# Minibinder design against a Chlamydiota anti-sigma factor antagonist

A methionine near the end of a short helix is the landmark of this site on the anti-sigma factor antagonist from a Chlamydiota bacterium. Beside it lie a hydrophobic patch, a loop and several basic side chains. The binder is a 92-residue helical miniprotein.

Target sequence: MPIILMSMGIGVEITVEQEGDIHLVTIEGRVDAATTPIVEKKLAKLLDISKKIAIDCSNIDYLSSAGMRLLLSMTKKMHAAKKKLAFFGMSDDVMEIIRMAGFERILKIFSTKKEALKSFD

Starting binder: NLEILRKLLEIFKRVIDADDPEANKAIKKLEKLIKKEEDGDDVDDDDDDAEVIDIFIFFGKRLEKKLKENPKFSDDVTKFREIQEKFVEQLL

A model of the two together, with the target as the first chain:
């Protein structure tokens, strides 16, 4: 069902929810050179104001080098501000791309939401 | 970045087969990035970083395939991963 929404011409969908002091971001679809500006624009204020961001990556279908640079940029910004950022639920295909790019050690990536949220403790 | 890009080019030219057209296109992309850096275009360009990451993904797959076929490429893969790690650290 999420694929039908993505095929309606956007290529990426972003939802932001709040659970206590944690902002939960869901990214669905393709994160590539065409869609990263949309993600950046949607999340710009959140990166400035939130101290704890967990990103649900379980419905990311494709992650390009531009998408990878975006994840790194978010990580850099939060790390510099001593804030918490975690990613979770990435597919095996997406994880392989992250490993090939050399980013596995610097992105805080977890298998589950529970593990990602626990890392904020 | 210029030192990192030159080291990458050296490894890729040694490892990649001359009859691999996709790899040769990626090598040409890397050569263009090197020339851009040599010409003093030192503006921090997000598109250039994305191209380097794309090159890492592409050549990482090629180098792992080469290592699987022939262990003699072990040192080349190790050097590539060290260069990649250095580039990633500079982005933080």
């Amino acid at each position: 069902m999420p694929i039908i929404l993505m095929s309606m011409g956007i290529g990426v969908e972003i939802t932001v929810e709040q659970e206590g002091d944690i902002h939960l971001v869901t990214i669905e679809g393709r994160v590539d050179a065409a869609t990263t500006p949309i993600v950046e624009k949607k999340l710009a204020k959140l990166l400035d104001i939130s101290k704890k961001i967990a990103i649900d990556c379980s419905n990311i279908d494709y992650l390009s080098s531009a998408g990878m640079r975006l994840l790194l940029s978010m990580t850099k910004k939060m790390h510099a501000a001593k804030k918490k950022l975690a990613f979770f639920g990435m597919s095996d295909d997406v994880m392989e791309i992250i490993r090939m790019a050399g980013f596995e050690r610097i992105l805080k990536i977890f298998s589950t939401k529970k593990e990602a949220l626990k890392s904020f403790d | 970045n210029l030192e990192i890009l030159r080291k990458l080019l050296e490894i890729f030219k040694r490892v990649i087969d001359a009859d691999d057209p996709e790899a040769n296109k990626a090598i040409k992309k890397l050569e263009k990035l090197i020339k851009k850096e040599e010409d003093g275009d030192d503006v921090d360009d997000d598109d250039d970083d994305a191209e380097v990451i794309d090159i890492f993904i592409f050549f990482g797959k090629r180098l792992e395939k080469k290592l699987k076929e022939n262990p003699k490429f072990s040192d080349d893969v190790t050097k590539f991963r060290e260069i990649q790690e250095k580039f990633v650290e500079q982005l933080l």

All structures and binding outcomes here are computed predictions, not measurements.

The methionine is target M100, which shares its helix with I97, R99 and A101. The following loop carries G102, F103, R105 and I106, and another helix presents S65, A66, M68, R69, L72, T75 and K76. Binder helix 3 runs from target R69 past S65 to M100, while helix 4 and the binder's tail follow the loop toward L72 and K76.

A script chooses the replacements, all of them in the binder. Each variant is built on, and compared with, the best design so far, called the template.

## Q84E

The predicted verdict on Q84E is a loss. Binder Q84, in helix 4, hydrogen-bonds to the backbone of target M100 and A101 and rests against A101 and G102. Glutamate keeps the packing but trades those bonds for one to the G102 backbone. Elsewhere, binder L91 gains target F103, while D54 loses its packing with target S65 and L92 with target K76.

Glutamine's amide can donate hydrogen bonds to the free carbonyls at a helix end. A charged carboxylate cannot, which probably accounts for the loss. Q84 stays.

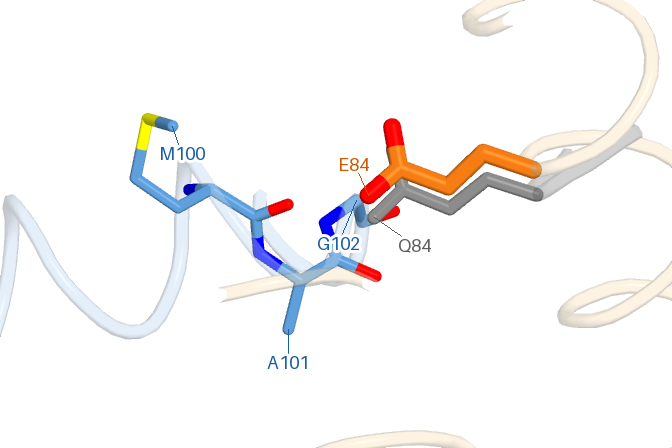
Q84E beside target M100, A101 and G102, with the old side chain gray, the new one orange and target residues blue. Throughout, dashed lines are the polar contacts of just the one model drawn; the discussion ignores those that don't recur across predictions.

## I57T

If I57T goes ahead, the template is predicted to be matched as a binder. Binder I57, in helix 3, sits against target M68, I97 and A101. The smaller, more polar threonine only grazes M68, M100 and A101.

Helix 4 meanwhile adds packing, with E85, V88 and E89 meeting target R105, G102 and I106 respectively, although binder L92 leaves target L72. The additions may offset the thinner contact at position 57. The template keeps isoleucine.

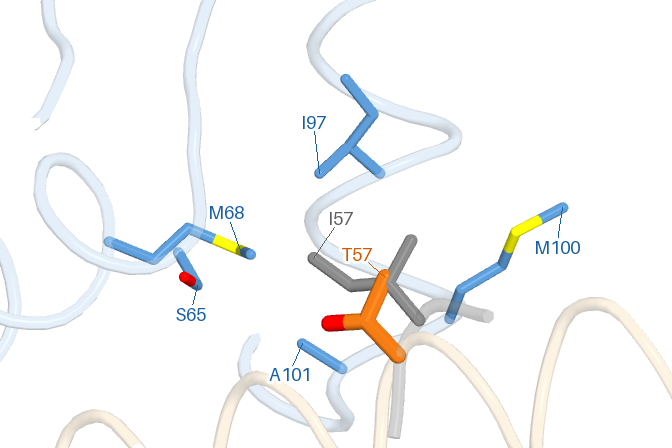
I57T with target S65, M68, I97, M100 and A101.

## Q84F+E85Q

Q84F+E85Q is evaluated for its effect on binding, and the prediction is strongly unfavorable. In the template, these helix 4 residues supply the backbone hydrogen bonds to target M100 and A101 and a salt bridge to target R105. The variant cannot be placed reliably on the target, so its contacts are unknown.

Phenylalanine cannot make Q84's hydrogen bonds, and glutamine lacks E85's charge. Either replacement or both could be responsible, and neither is kept.

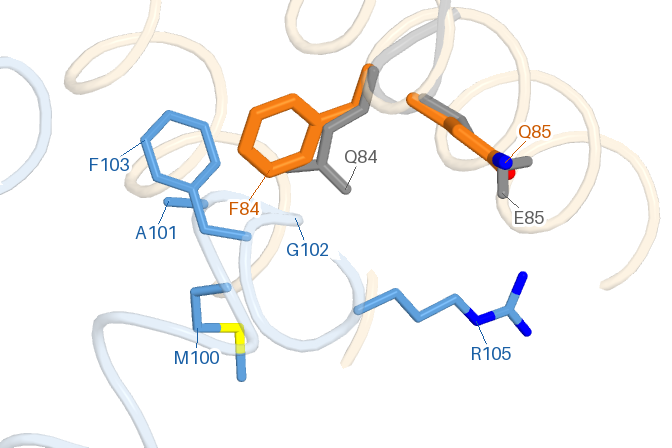
Q84F+E85Q laid onto the template's pose, with target M100, A101, G102, F103 and R105.

## A50S

The verdict on A50S is neutral for predicted binding. Binder A50, in helix 3, hydrogen-bonds through its backbone to target S65. With serine, that bond gives way to one with target R69. Exchanging one polar contact for another seems to yield no net benefit, and A50 remains.

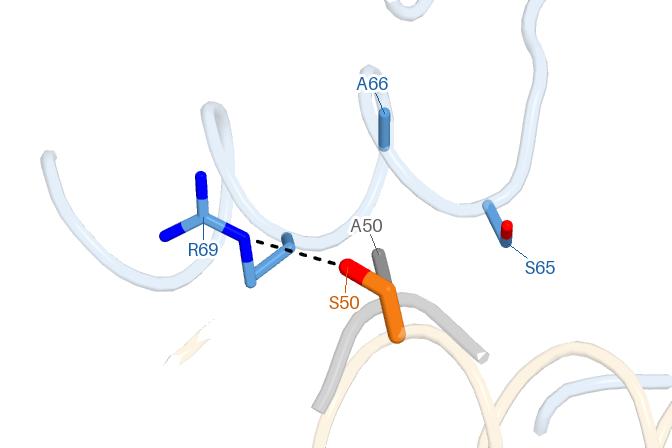
A50S with target S65, A66 and R69.

## V88I

With V88I, the variant is expected to bind about as well as the template. Binder V88, in helix 4, lies against F103 and I106 in the target loop. Isoleucine keeps both and also reaches G102. It suits this hydrophobic surface, but the extra reach brings no clear advantage and is not adopted.

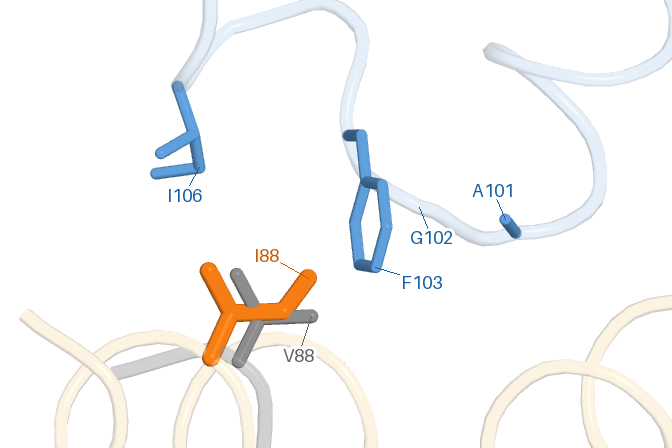
V88I with target A101, G102, F103 and I106.

## V88L

For V88L, the call on predicted binding is favorable. Leucine retains valine's contacts with target F103 and I106 and adds G102, just as isoleucine does, so the contacts alone do not explain the difference.

Shape may matter. Valine and isoleucine branch close to the backbone, whereas leucine branches farther out and sits more comfortably in a helix, which could let it fit the loop more closely. The V88L variant becomes the template.

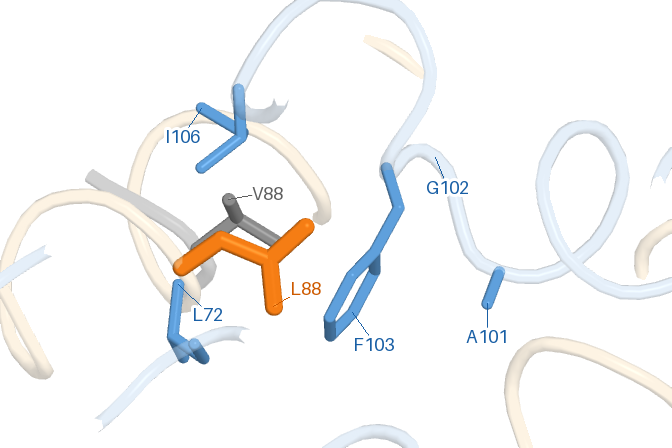
V88L with target L72, A101, G102, F103 and I106.

## F56N

The computed verdict on F56N is a large loss. Binder F56, in helix 3, has only marginal contact with target M100 and A101, and the same holds for asparagine. Binder Q84 loses its bond to the target A101 backbone, while E85 and E89 gain packing with target R105 and I106.

These shifts hardly explain so large a drop. The aromatic ring may support the binder's own core and hold helices 3 and 4 in position, a job that a small polar residue would do poorly. F56 stays.

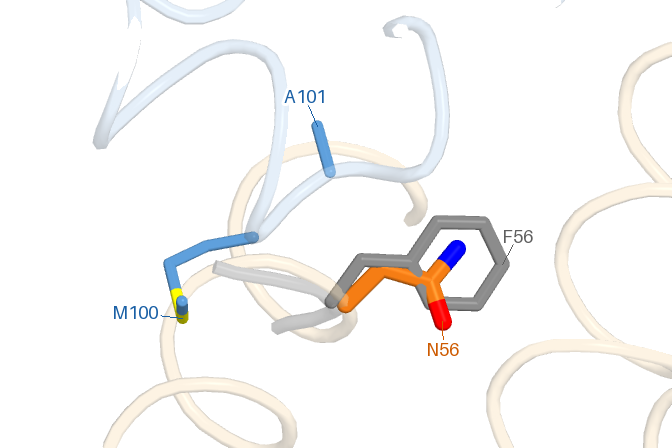
F56N with target M100 and A101.

## I57T again

If I57T goes into the present template, that template is predicted to remain the better binder. Here I57 contacts target M68, I97, M100 and A101, while threonine again only brushes M68, M100 and A101.

This time no new contacts appear elsewhere, which may be why a replacement that was neutral earlier now carries a cost. A replacement's effect can depend on the rest of the design. I57 is retained.

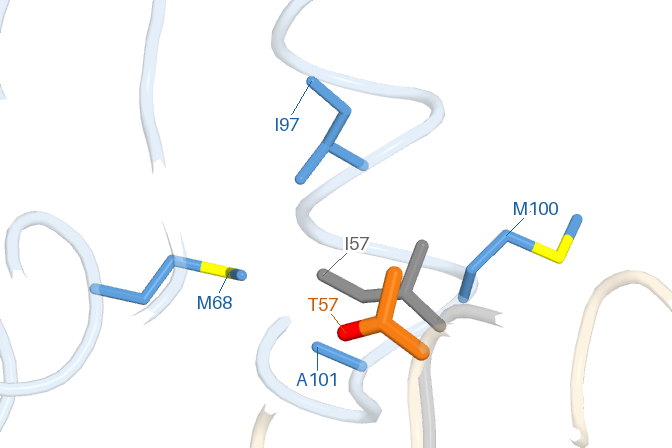
I57T with target M68, I97, M100 and A101.

## K61R

Evaluated for its effect on binding, K61R draws a neutral prediction. Binder K61, in helix 3, lies along target M100, and arginine does likewise. Both have a long aliphatic stem, which probably matters more to a methionine than the kind of charged tip. Lysine stays.

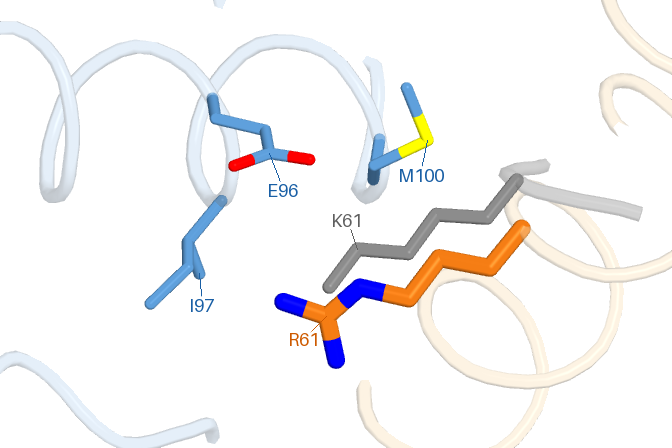
K61R with target E96, I97 and M100.

## R81I+L91I

The verdict on R81I+L91I is a loss in predicted binding. Both positions are in helix 4. Binder R81 hydrogen-bonds to the backbone of target R99 and M100, whereas isoleucine finds no lasting contact. At position 91, isoleucine keeps the backbone bond to target K76 but gives up leucine's packing against L72. Binder L92 also loses L72, and L88 trades target G102 for L72.

Lost hydrogen bonds and poorer coverage of L72 are both plausible causes, and this variant cannot separate them. Neither replacement is carried forward.

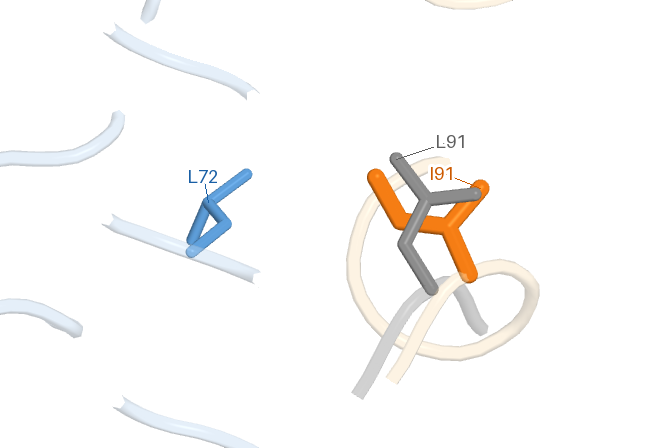
L91I with target L72.

## A50Q

If A50Q goes ahead, the variant and the template should be about level in modelled binding. In this template, binder A50 only skims target S65. Glutamine extends to target A66, but binder I53 loses contact with target M68, and the two shifts may cancel. As with serine, position 50 proves tolerant in the models, and alanine remains.

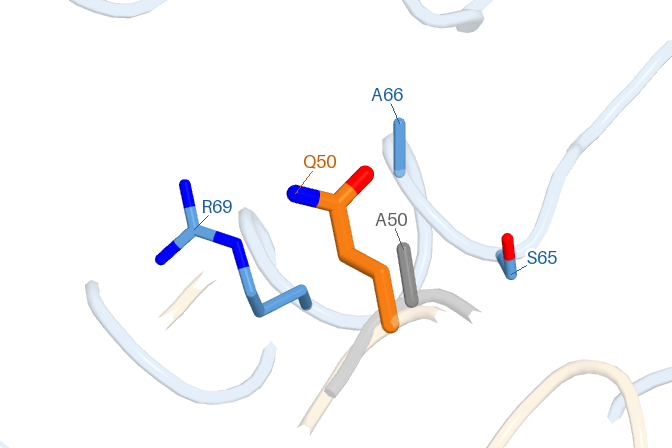
A50Q with target S65, A66 and R69.

## E89R

The call on E89R is favorable for predicted binding. Binder E89, near the end of helix 4, makes only glancing contact with target I106. Arginine settles against I106 and hydrogen-bonds to the backbone of target R105.

A positive residue near R105 might look like a poor match, but the partner here is the backbone. Arginine probably helps by combining a long stem for packing with a tip that donates hydrogen bonds. E89R joins the template.

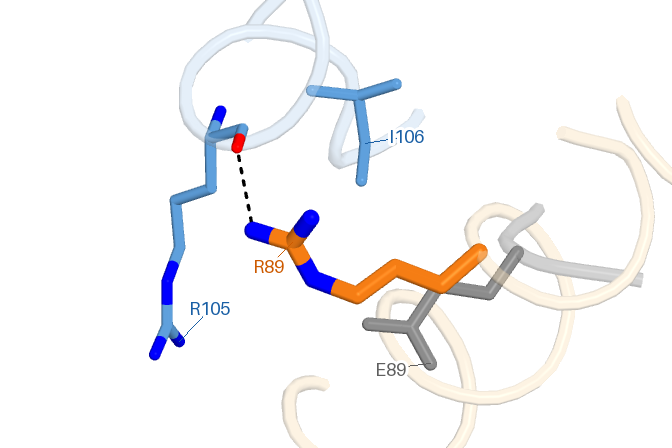
E89R with target R105 and I106.

## D49Q+G60A

The computed verdict on D49Q+G60A is a gain. Both replacements are in helix 3. Glutamine at 49 rests against target R69, as aspartate does. At 60, glycine hardly reaches target M100, while alanine's methyl group meets it. Binder F56 loses contact with target A101, and I57 with target I97.

The added packing on the methionine could help, and both new residues favor a helix more than the old ones do. Neither is tested alone, so the credit belongs to the pair. Both enter the template.

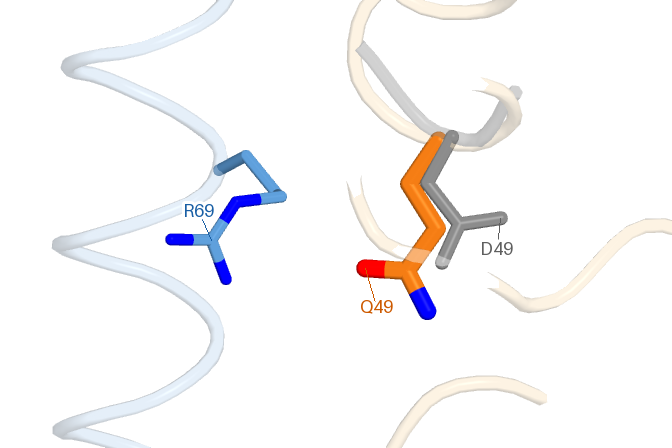
D49Q with target R69.

## D46K+D54G

With D46K+D54G in place, the template is predicted to be matched. Binder D46, in helix 3, forms a salt bridge with target R69 but sits near the like charge of target E40. Lysine reverses this, pairing with E40 while lying against the positive R69.

Farther along the helix, glycine gives up D54's hydrogen bond and most of its contact with target S65. Binder A50 gains target A66, and I57 loses target M68. The charge reversal looks like an even trade, though opposing effects of the two replacements cannot be excluded. Both aspartates stay.

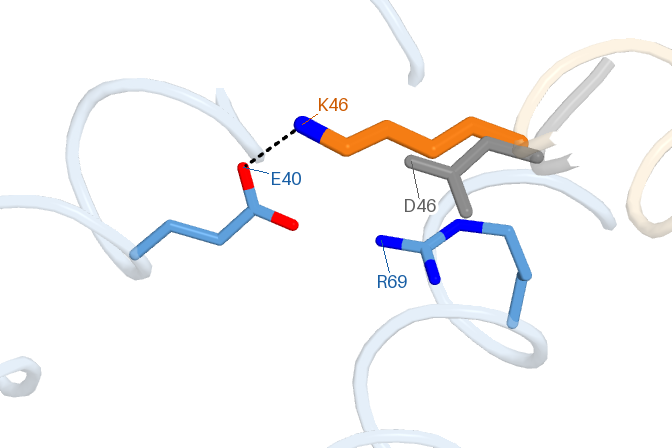
D46K with target E40 and R69.

## E64K

E64K is evaluated for its effect on binding, and the predicted call is neutral. Binder E64, in helix 3, forms a salt bridge with target R99 and touches M100. Lysine loses both and only just reaches target E96.

Binder R81 also shifts, giving up its bond to the target M100 backbone and forming a salt bridge with target E104, close to the like charge of R105. That new pairing may compensate, or the original salt bridge may contribute little. E64 is kept.

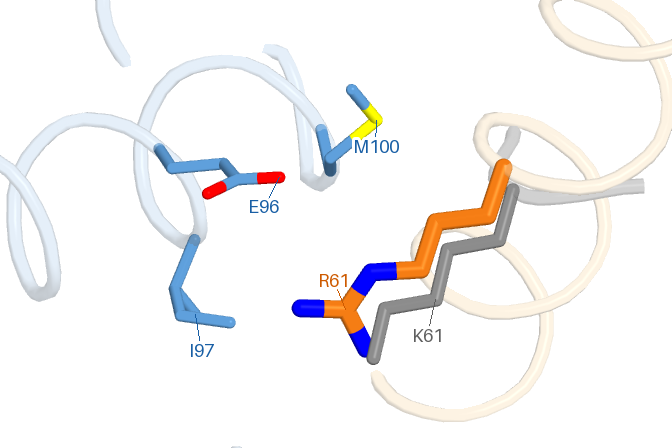
K61R with target E96, I97 and M100.



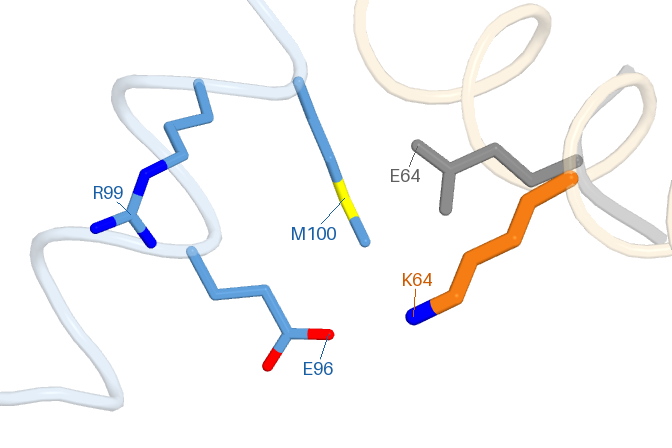
E64K with target E96, R99 and M100.

## The resulting design

The best design carries D49Q+G60A+V88L+E89R. It is predicted to bind far better than the starting design, and its interface is modelled with confidence.

Final binder: NLEILRKLLEIFKRVIDADDPEANKAIKKLEKLIKKEEDGDDVDDDDDQAEVIDIFIFFAKRLEKKLKENPKFSDDVTKFREIQEKFLRQLL

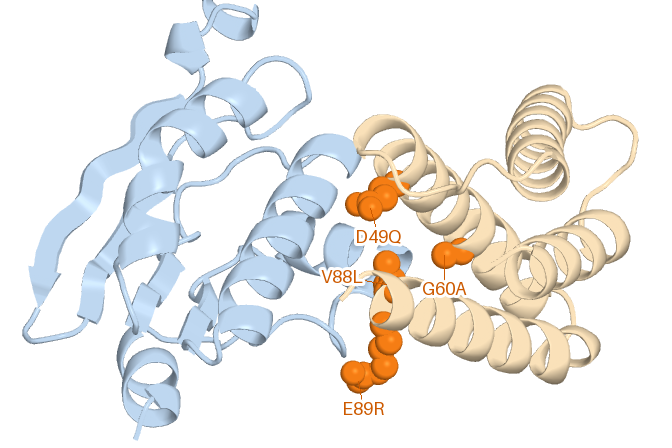
The final complex, with the target pale blue, the binder pale orange and the side chains that differ from the start as orange spheres.

## What the target wants from a binder

The predictions favor hydrogen-bond donors aimed at the target's backbone. Binder Q84 and R81 address the helix end from R99 to A101, and R89 reaches the loop at R105. Glutamate at 84 is best avoided, as are the pairs Q84F+E85Q and R81I+L91I.

They also favor well-shaped hydrophobic side chains. Leucine at 88 suits target G102, F103 and I106 better than valine or isoleucine does. Isoleucine at 57 covers target M68, M100 and A101, where threonine is at best neutral. Binder I53 lies against target M68 and F103, and L91 and L92 cover L72, although none of these is varied alone. Phenylalanine at 56 is worth keeping despite its slight direct contact, and alanine at 60, beside target M100, is favored together with glutamine at 49.

Positions 50 and 61 tolerate the replacements tried. Charge reversal at 64, or at 46 together with D54G, leaves predicted binding about level, so charge pairing at these positions appears to offer less than close packing and hydrogen bonds to the target's backbone.